# Antibody substitutions against ribosomal protein L7/L12

The antibody covers a surface of helices and loops, mixing hydrophobic and charged side chains, on 50S ribosomal protein L7/L12 from the Terrabacteria group. All structures and outcomes here are model predictions, untested by experiment.

Target: MNKILNLLGLAKKARKLVLGTDTSVAMLKSNKLTLLVIATDASDSTYDKLEKKAYFYQVPVMYKFTTEELSNALGVNQVKVIGITDAGFASAILKEVERGDF

Starting antibody: VH: DVKLQESGGGLVQPGGSLKLSCAASGFTFSLWSMSWVRQTPEKRLEWVAYIKLDASDTYYPDTVKGRFTISRDNAKNTLYLQMNSLKEDTAMYYCARSGIVSGQFSAMAVWGAGTTVTVSS VL: DIQMTQSPSSLSASLGGKVTITCKASQDISNHLAWYQHKPGKGPRLLIHYTYRSMPGIPSRFSGSGSGRDYSFSISNLEPEDIATYYCLQVYNTLTFGGGTKLEIK

Predicted structure:
């Protein structure tokens, strides 16, 4: 099990994430989002629009897993966008993405 | 308003030490990796230090490894650079926010205006 | 270590013209390349990341392209405020800047 995907599953069980673009954007606008996760098979226009919104609200973006990988990890059907609402989970996820990169 | 503000630059003798600070505001500091980057008198940009969001790891190029130490205080939203055994280190030093996209490093989108360090006998 | 060779080192062009700057990496960097504008007295400004993705607020006359080891950055319809030094940055493994390109408008 990929450690980042496992953390996403745990965040869902702890009710510390939201699913879908509209809900994630709403949480961005209310300053409740700590990390935005976007599937790698999202279109370039979708990614660009969401990344610009995340930048406006100063929230980091993770862009690493496909829709299938995210959906399987969360036990849901066809999720392309996930909003993490807890700083602890966001920090743990981001730490794993950086591991070994230098 | 997103802001990085460096301080602590100045004139120092060869072999001396100096500690730079960078105050951050307008974003959740503890969710972002940070870097120090310098511009030399020859107008080259050089990355000199990187620190992970929770300070668990630090990285340096060989040119400064062993002499420079990056650190952070997430409670104070402050990044530091301790510079020891200074030699050919004259430059404008910038604090920059590094990020992560898709399991790779992202470009630094937020920078300070810099603080000048001059190493002169 | 990844080396970045940026060309040209300086460049002069007319208002309204177009310029192209290149960066070549010593290995494949899989589009993990950014372009910066740097003016005296300010921190560098990120224009483009991931080869072609513009930052918010960057005019469309700034563009990037490339793949593998070979990357290009262009400015069309040159304006006086484009006088600056431009740098590429690879972020594939560690962080390496190109040598810079000083742009002047004649």
């Amino acid at each position: 099990m990929n450690k980042i995907l496992n953390l996403l599953g745990l965040a869902k069980k702890a009710r510390k994430l939201v699913l879908g673009t509209d809900t994630s954007v709403a949480m961005l606008k209310s300053n409740k989002l700590t990390l935005l996760v976007i599937a790698t098979d999202a279109s370039d226009s979708t990614y660009d629009k969401l990344e610009k919104k995340a930048y406006f609200y100063q929230v980091p973006v993770m862009y690493k897993f496909t829709t299938e990988e995210l959906s399987n990890a969360l036990g849901v059907n066809q999720v392309k966008v996930i909003g993490i609402t807890d700083a602890g989970f966001a920090s743990a996820i981001l730490k794993e993405v950086e591991r070994g990169d230098f | 308003d997103v802001k990085l503000q460096e301080s602590g630059g100045g004139l120092v003798q060869p072999g001396g030490s100096l500690k730079l600070s960078c105050a951050a505001s307008g974003f959740t500091f503890s969710l972002w990796s940070m870097s120090w980057v310098r511009q030399t008198p020859e107008k080259r940009l050089e990355w000199v230090a990187y620190i992970k969001l929770d300070a668990s790891d630090t990285y340096y190029p060989d040119t400064v490894k062993g002499r420079f130490t990056i650190s952070r205080d997430n409670a104070k939203n402050t990044l530091y650079l301790q510079m020891n055994s200074l030699k050919e280190d004259t430059a404008m030093y910038y604090c920059a926010r590094s990020g992560i996209v898709s399991g790779q490093f992202s470009a630094m989108a937020v920078w300070g205006a810099g603080t000048t360090v001059t190493v002169s006998s | 270590d990844i080396q970045m060779t940026q060309s040209p080192s300086s460049l002069s062009a007319s208002l309204g013209g177009k310029v192209t700057i290149t960066c070549k990496a010593s290995q494949d960097i899989s589009n993990h390349l950014a372009w910066y504008q740097h003016k005296p007295g300010k921190g560098p400004r990120l224009l483009i990341h991931y080869t072609y993705r513009s930052m918010p607020g960057i005019p469309s006359r700034f563009s990037g392209s490339g793949s593998g080891r070979d990357y290009s950055f262009s400015i069309s319809n040159l304006e006086p405020e484009d006088i600056a030094t431009y740098y590429c940055l690879q972020v594939y493994n560690t962080l390496t800047f190109g040598g810079g390109t000083k742009l002047e408008i004649k």

Numbering is sequential along each chain, and CDRs are the antibody's binding loops. Each variant is compared with the baseline, the best design so far.

## Heavy-chain leucine 53 to tyrosine, isoleucine 100 to proline

Problem: How do these CDR-H2 and CDR-H3 rings fare?

Solution: Predicted binding is greatly reduced. Tyrosine adds hydrogen bonds to the backbone of target Ser91 and Lys95, but proline loses isoleucine's packing against target Val97 and Glu98. Lacking an amide hydrogen, proline may also restrict backbone pairing.

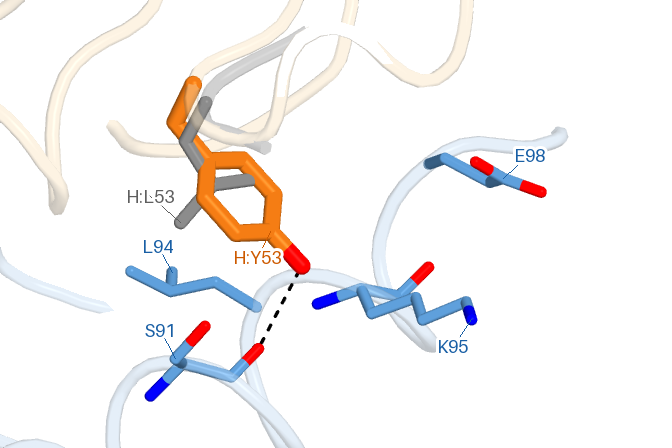
Heavy-chain leucine 53 (gray) to tyrosine (orange), beside target Ser91, Leu94, Lys95 and Glu98 (blue). These views use one predicted model apiece and draw its polar contacts as dashes; the text goes by what most predictions agree on, which may be fewer bonds.

## Heavy-chain tryptophan 32 to alanine, tyrosine 59 to leucine, alanine 109 to valine

Problem: What follows when two aromatics become aliphatic and an alanine grows?

Solution: The variant ranks worse. Alanine gives up target Val59 and Pro60, leucine gives up target Phe102, and valine keeps target Tyr55. The pose also shifts, obscuring individual effects.

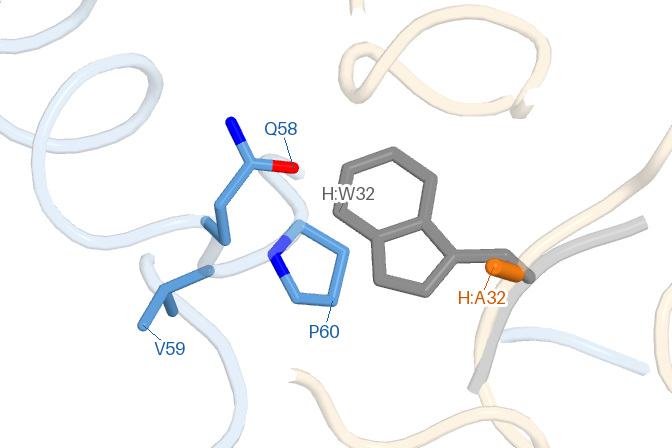
Heavy-chain tryptophan 32 to alanine, near target Val59 and Pro60.

## Heavy-chain tyrosine 59 to phenylalanine, glycine 103 to glutamine; light-chain proline 56 to histidine

Problem: Do these changes across three loops matter?

Solution: Predicted binding is essentially unchanged. Histidine adds target Phe56 to proline's contacts, while packing on target Phe102 is lost, possibly offsetting it. Glutamine only grazes the surface.

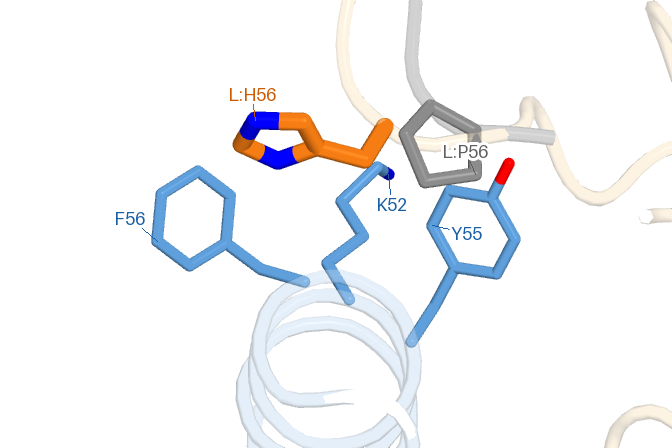
Light-chain proline 56 to histidine, near target Lys52, Tyr55 and Phe56.

## Heavy-chain arginine 97 to alanine, isoleucine 100 to methionine

Problem: How does CDR-H3 respond?

Solution: The pair is predicted to destabilize the complex strongly. Alanine cannot supply arginine's hydrogen bond to target Gln58, and methionine moves to target Val61. A light-chain salt bridge to target Asp44 also disappears.

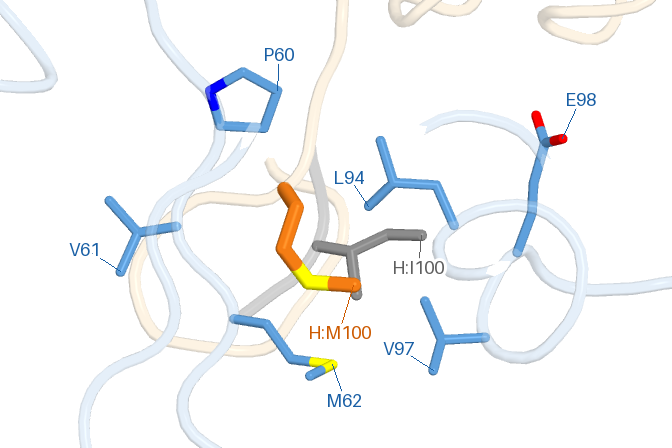
Heavy-chain isoleucine 100 to methionine, near target Val61, Val97 and Glu98.

## Heavy-chain tryptophan 32 to histidine, lysine 52 to asparagine; light-chain asparagine 93 to glutamate

Problem: What do these polar replacements do?

Solution: Predicted binding is reduced. The smaller histidine ring keeps target Pro60 but loses Val59, and asparagine drops lysine's hydrogen bond to the target's Glu98 backbone. Glutamate finds no steady partner.

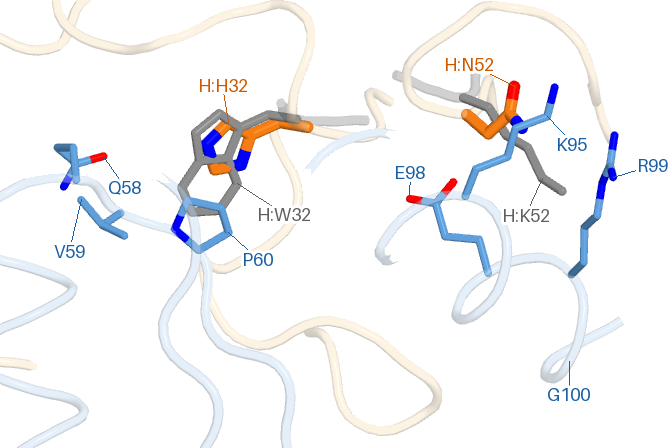
Heavy-chain lysine 52 to asparagine and tryptophan 32 to histidine, near target Val59, Pro60 and Glu98.

## Heavy-chain leucine 53 to valine, glycine 99 to phenylalanine, isoleucine 100 to valine

Problem: What comes of redistributing hydrophobic bulk?

Solution: Predicted binding is improved, and all three substitutions enter the baseline. Phenylalanine packs against target Glu51 and Tyr55, where glycine made no steady contact. Heavy-chain Val100 moves from the target's Val97 and Glu98 to its Glu51, Ala54, Tyr55 and Val61, pairing backbones with the last. Heavy-chain Val53 keeps target Leu94. The added burial and pairing plausibly explain the gain.

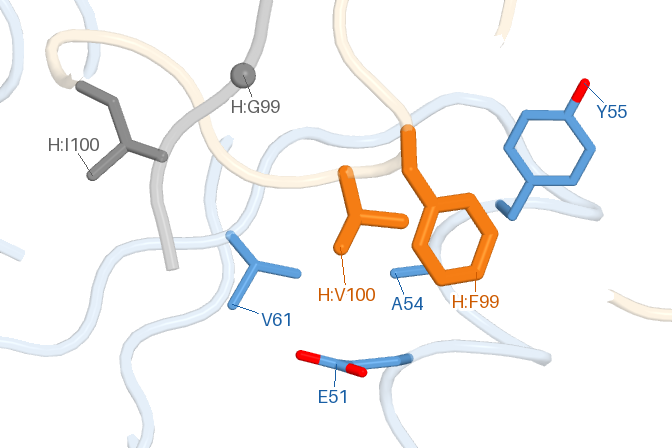
Heavy-chain isoleucine 100 to valine and glycine 99 to phenylalanine, near target Glu51, Tyr55 and Val61, with the old binder overlaid on the new pose.

## Heavy-chain leucine 31 to alanine, arginine 97 to histidine, valine 101 to isoleucine

Problem: How does this CDR-H1 and CDR-H3 combination rank?

Solution: It ranks far worse. Alanine touches only target Pro60, abandoning leucine's seat on Thr34, Ala90, Ser91 and Leu94, a likely cost. Histidine still bonds to target Gln58, while isoleucine trades target Tyr63 for Val61, Leu94 and Glu98.

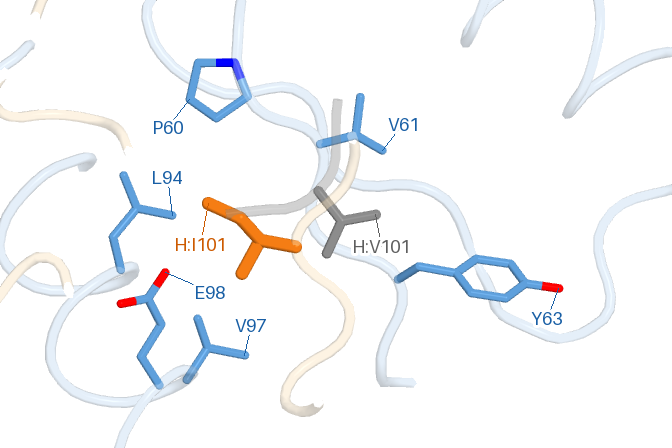
Heavy-chain valine 101 to isoleucine, near target Val61, Tyr63, Leu94 and Glu98.

## Heavy-chain lysine 52 to leucine, phenylalanine 99 to leucine; light-chain arginine 53 to threonine

Problem: What happens with two fewer charges and one less ring?

Solution: The combination is computed to be highly unfavorable. Heavy-chain Leu52 packs on target Glu98, but heavy-chain Leu99 loses the ring's contacts with target Glu51 and Tyr55. Threonine forfeits salt bridges to target Asp44 and Glu51, and packing on Tyr47. Both shorter side chains probably lack reach.

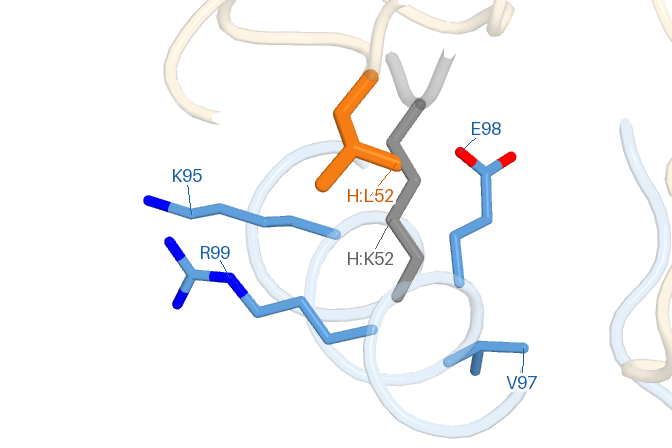
Heavy-chain lysine 52 to leucine, near target Glu98 and Arg99.

## Heavy-chain lysine 52 to glutamine, glutamine 104 to lysine, phenylalanine 105 to isoleucine

Problem: What does moving a charge into CDR-H3 do?

Solution: Predicted binding is reduced. Glutamine bonds to the target's Lys95 backbone, lysine leaves target Val97 for a salt bridge with Asp101, and isoleucine engages target Asp101 and Phe102. These largely added contacts do not explain the decline.

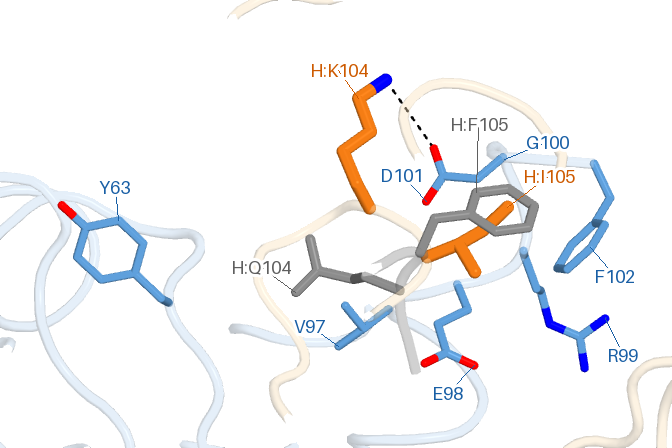
Heavy-chain glutamine 104 to lysine and phenylalanine 105 to isoleucine, near target Asp101 and Phe102.

## Heavy-chain tryptophan 32 to phenylalanine, glutamine 104 to alanine

Problem: How do two smaller side chains fare?

Solution: They are predicted to stabilize the complex, and both join the baseline. Phenylalanine preserves packing on target Val59 and Pro60, while alanine relinquishes most contact with target Val97. Less bulk may ease the fit, though the contacts offer no clear cause.

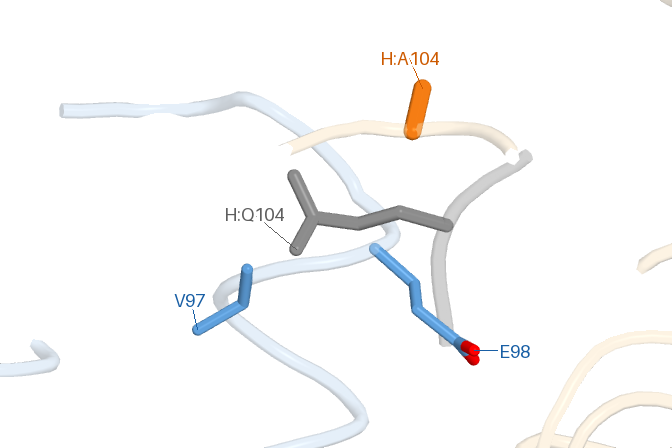
Heavy-chain glutamine 104 to alanine, near target Val97 and Glu98, with the old binder overlaid on the new pose.

## Heavy-chain glycine 26 to glutamate; light-chain tyrosine 52 to valine, serine 54 to alanine

Problem: Do these CDR-H1 and CDR-L2 substitutions matter?

Solution: The variant ranks about level. All three positions at most brush the target, before and after, which may explain the tolerance. Even losing the salt bridge to target Asp44 brings no evident penalty.

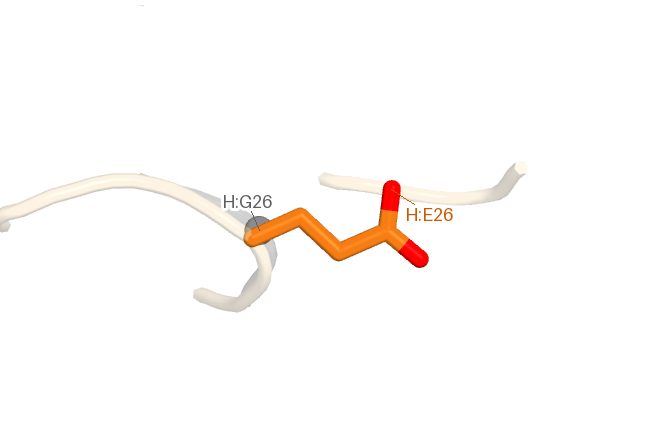
Heavy-chain glycine 26 to glutamate, with no target residue close enough to draw.

## Heavy-chain phenylalanine 27 to threonine, phenylalanine 32 to proline, serine 33 to arginine

Problem: How does a remodelled CDR-H1 fare?

Solution: Predicted binding is sharply reduced. Proline loses target Val59 and Pro60, while threonine and arginine remain peripheral. Heavy-chain Leu31 slips off target Thr34 and Ala90, and heavy-chain Phe99 loses its backbone bond to target Val61, suggesting wider disruption.

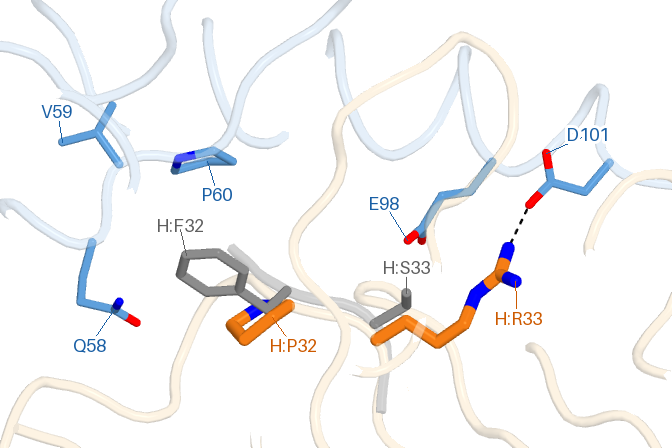
Heavy-chain phenylalanine 32 to proline and serine 33 to arginine, near target Val59, Pro60 and Glu98.

## Heavy-chain arginine 97 to histidine; light-chain tyrosine 50 to lysine, tyrosine 52 to phenylalanine

Problem: What does histidine do alongside CDR-L2 changes?

Solution: The set is computed to be unfavorable. Histidine retains the hydrogen bond to target Gln58, and both light-chain positions remain marginal. Arginine's charge or length may matter beyond that bond.

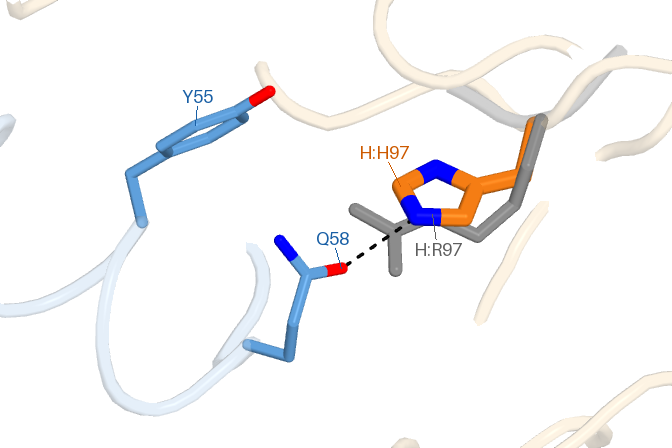
Heavy-chain arginine 97 to histidine, near target Tyr55 and Gln58.

## Heavy-chain valine 101 to tyrosine; light-chain tyrosine 50 to tryptophan, arginine 53 to tryptophan

Problem: What is the effect of larger aromatics?

Solution: Predicted binding is about unchanged. Tyrosine retains valine's backbone bonds to target Val61 and Tyr63. Light-chain Trp50 makes no steady contact, while light-chain Trp53 packs on target Asp44 and Tyr47, perhaps compensating for the lost salt bridge.

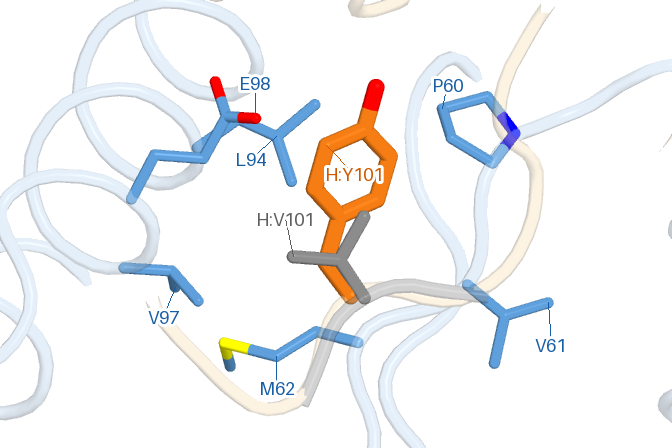
Heavy-chain valine 101 to tyrosine, near target Pro60, Val61 and Leu94.

## Heavy-chain phenylalanine 32 to tryptophan, lysine 52 to arginine, arginine 97 to glutamine

Problem: How does restoring tryptophan fare alongside two polar swaps?

Solution: The variant ranks much worse. All three positions keep their partners, and tryptophan adds target Gln58. However, heavy-chain Phe99 loses target Ala54 and its backbone bond to target Val61, suggesting that CDR-H3 sits less well.

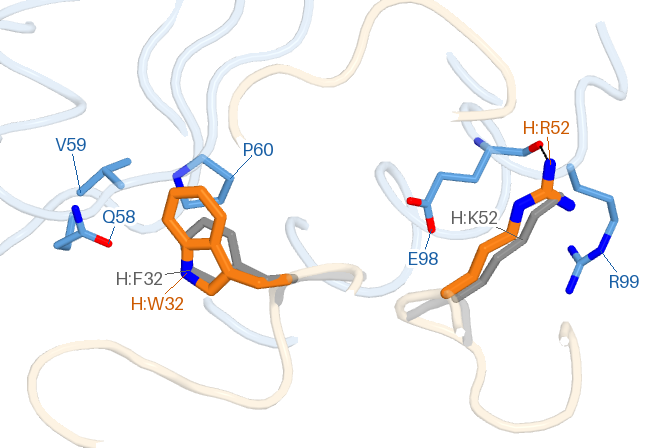
Heavy-chain phenylalanine 32 to tryptophan and lysine 52 to arginine, near target Gln58, Pro60 and Glu98.

## Heavy-chain leucine 31 to lysine, serine 102 to glycine

Problem: What do added charge and flexibility bring?

Solution: They are predicted to destabilize the complex markedly. Lysine keeps target Leu94 and reaches Pro60 but loses Thr34, Ala90 and Ser91, a patch that probably prefers uncharged packing. Glycine loosens contact with target Tyr63.

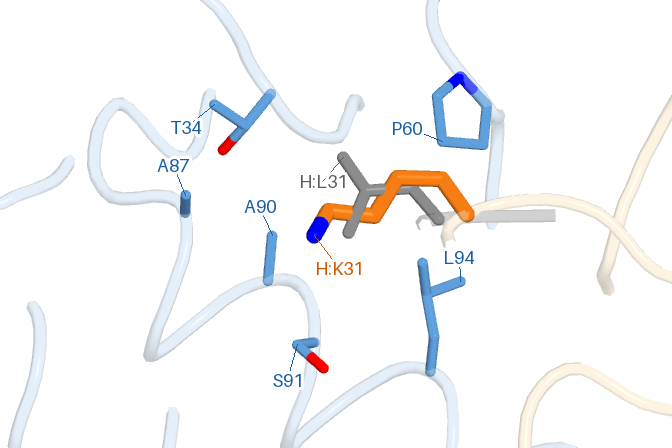
Heavy-chain leucine 31 to lysine, near target Thr34, Ala90, Ser91 and Leu94.

## Heavy-chain lysine 52 to histidine, serine 102 to arginine; light-chain tyrosine 52 to leucine

Problem: How does this CDR-H2, CDR-H3 and CDR-L2 combination compare?

Solution: It is computed to be roughly neutral. Histidine still packs on target Glu98 without lysine's hydrogen bond, arginine preserves packing on target Tyr63, and leucine drops only a faint contact.

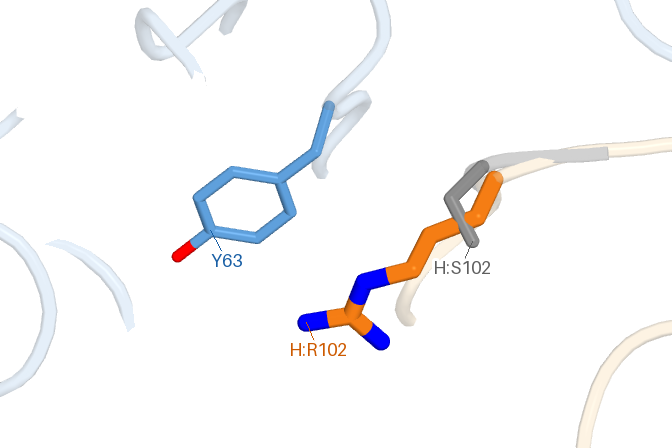
Heavy-chain serine 102 to arginine, beside target Tyr63.

## What the target favors

The best design ranks far better than the start, with a confidently predicted interface. It carries heavy-chain Phe32, Val53, Phe99, Val100 and Ala104.

Final antibody: VH: DVKLQESGGGLVQPGGSLKLSCAASGFTFSLFSMSWVRQTPEKRLEWVAYIKVDASDTYYPDTVKGRFTISRDNAKNTLYLQMNSLKEDTAMYYCARSFVVSGAFSAMAVWGAGTTVTVSS VL: DIQMTQSPSSLSASLGGKVTITCKASQDISNHLAWYQHKPGKGPRLLIHYTYRSMPGIPSRFSGSGSGRDYSFSISNLEPEDIATYYCLQVYNTLTFGGGTKLEIK

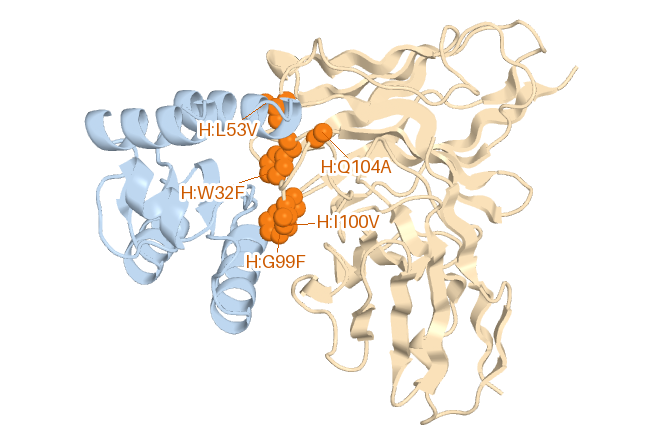
The final complex, with the target pale blue, the binder pale orange and substituted side chains as orange spheres.

Because substitutions come in groups, individual preferences are inferred. The predictions favor heavy-chain Leu31 against target Thr34, Ala90, Ser91 and Leu94, and heavy-chain Phe32 over target Val59 and Pro60. In CDR-H3, they favor Arg97 facing target Gln58, an aromatic at 99 against target Tyr55, and backbone pairing with target Val61 and Tyr63, which valine or tyrosine at 101 supports. Light-chain position 53 suits a large side chain, arginine or tryptophan, covering target Tyr47.

The predictions discourage shrinking or charging heavy-chain Leu31, placing small side chains at heavy-chain 32, and replacing heavy-chain Arg97, even when its hydrogen bond survives.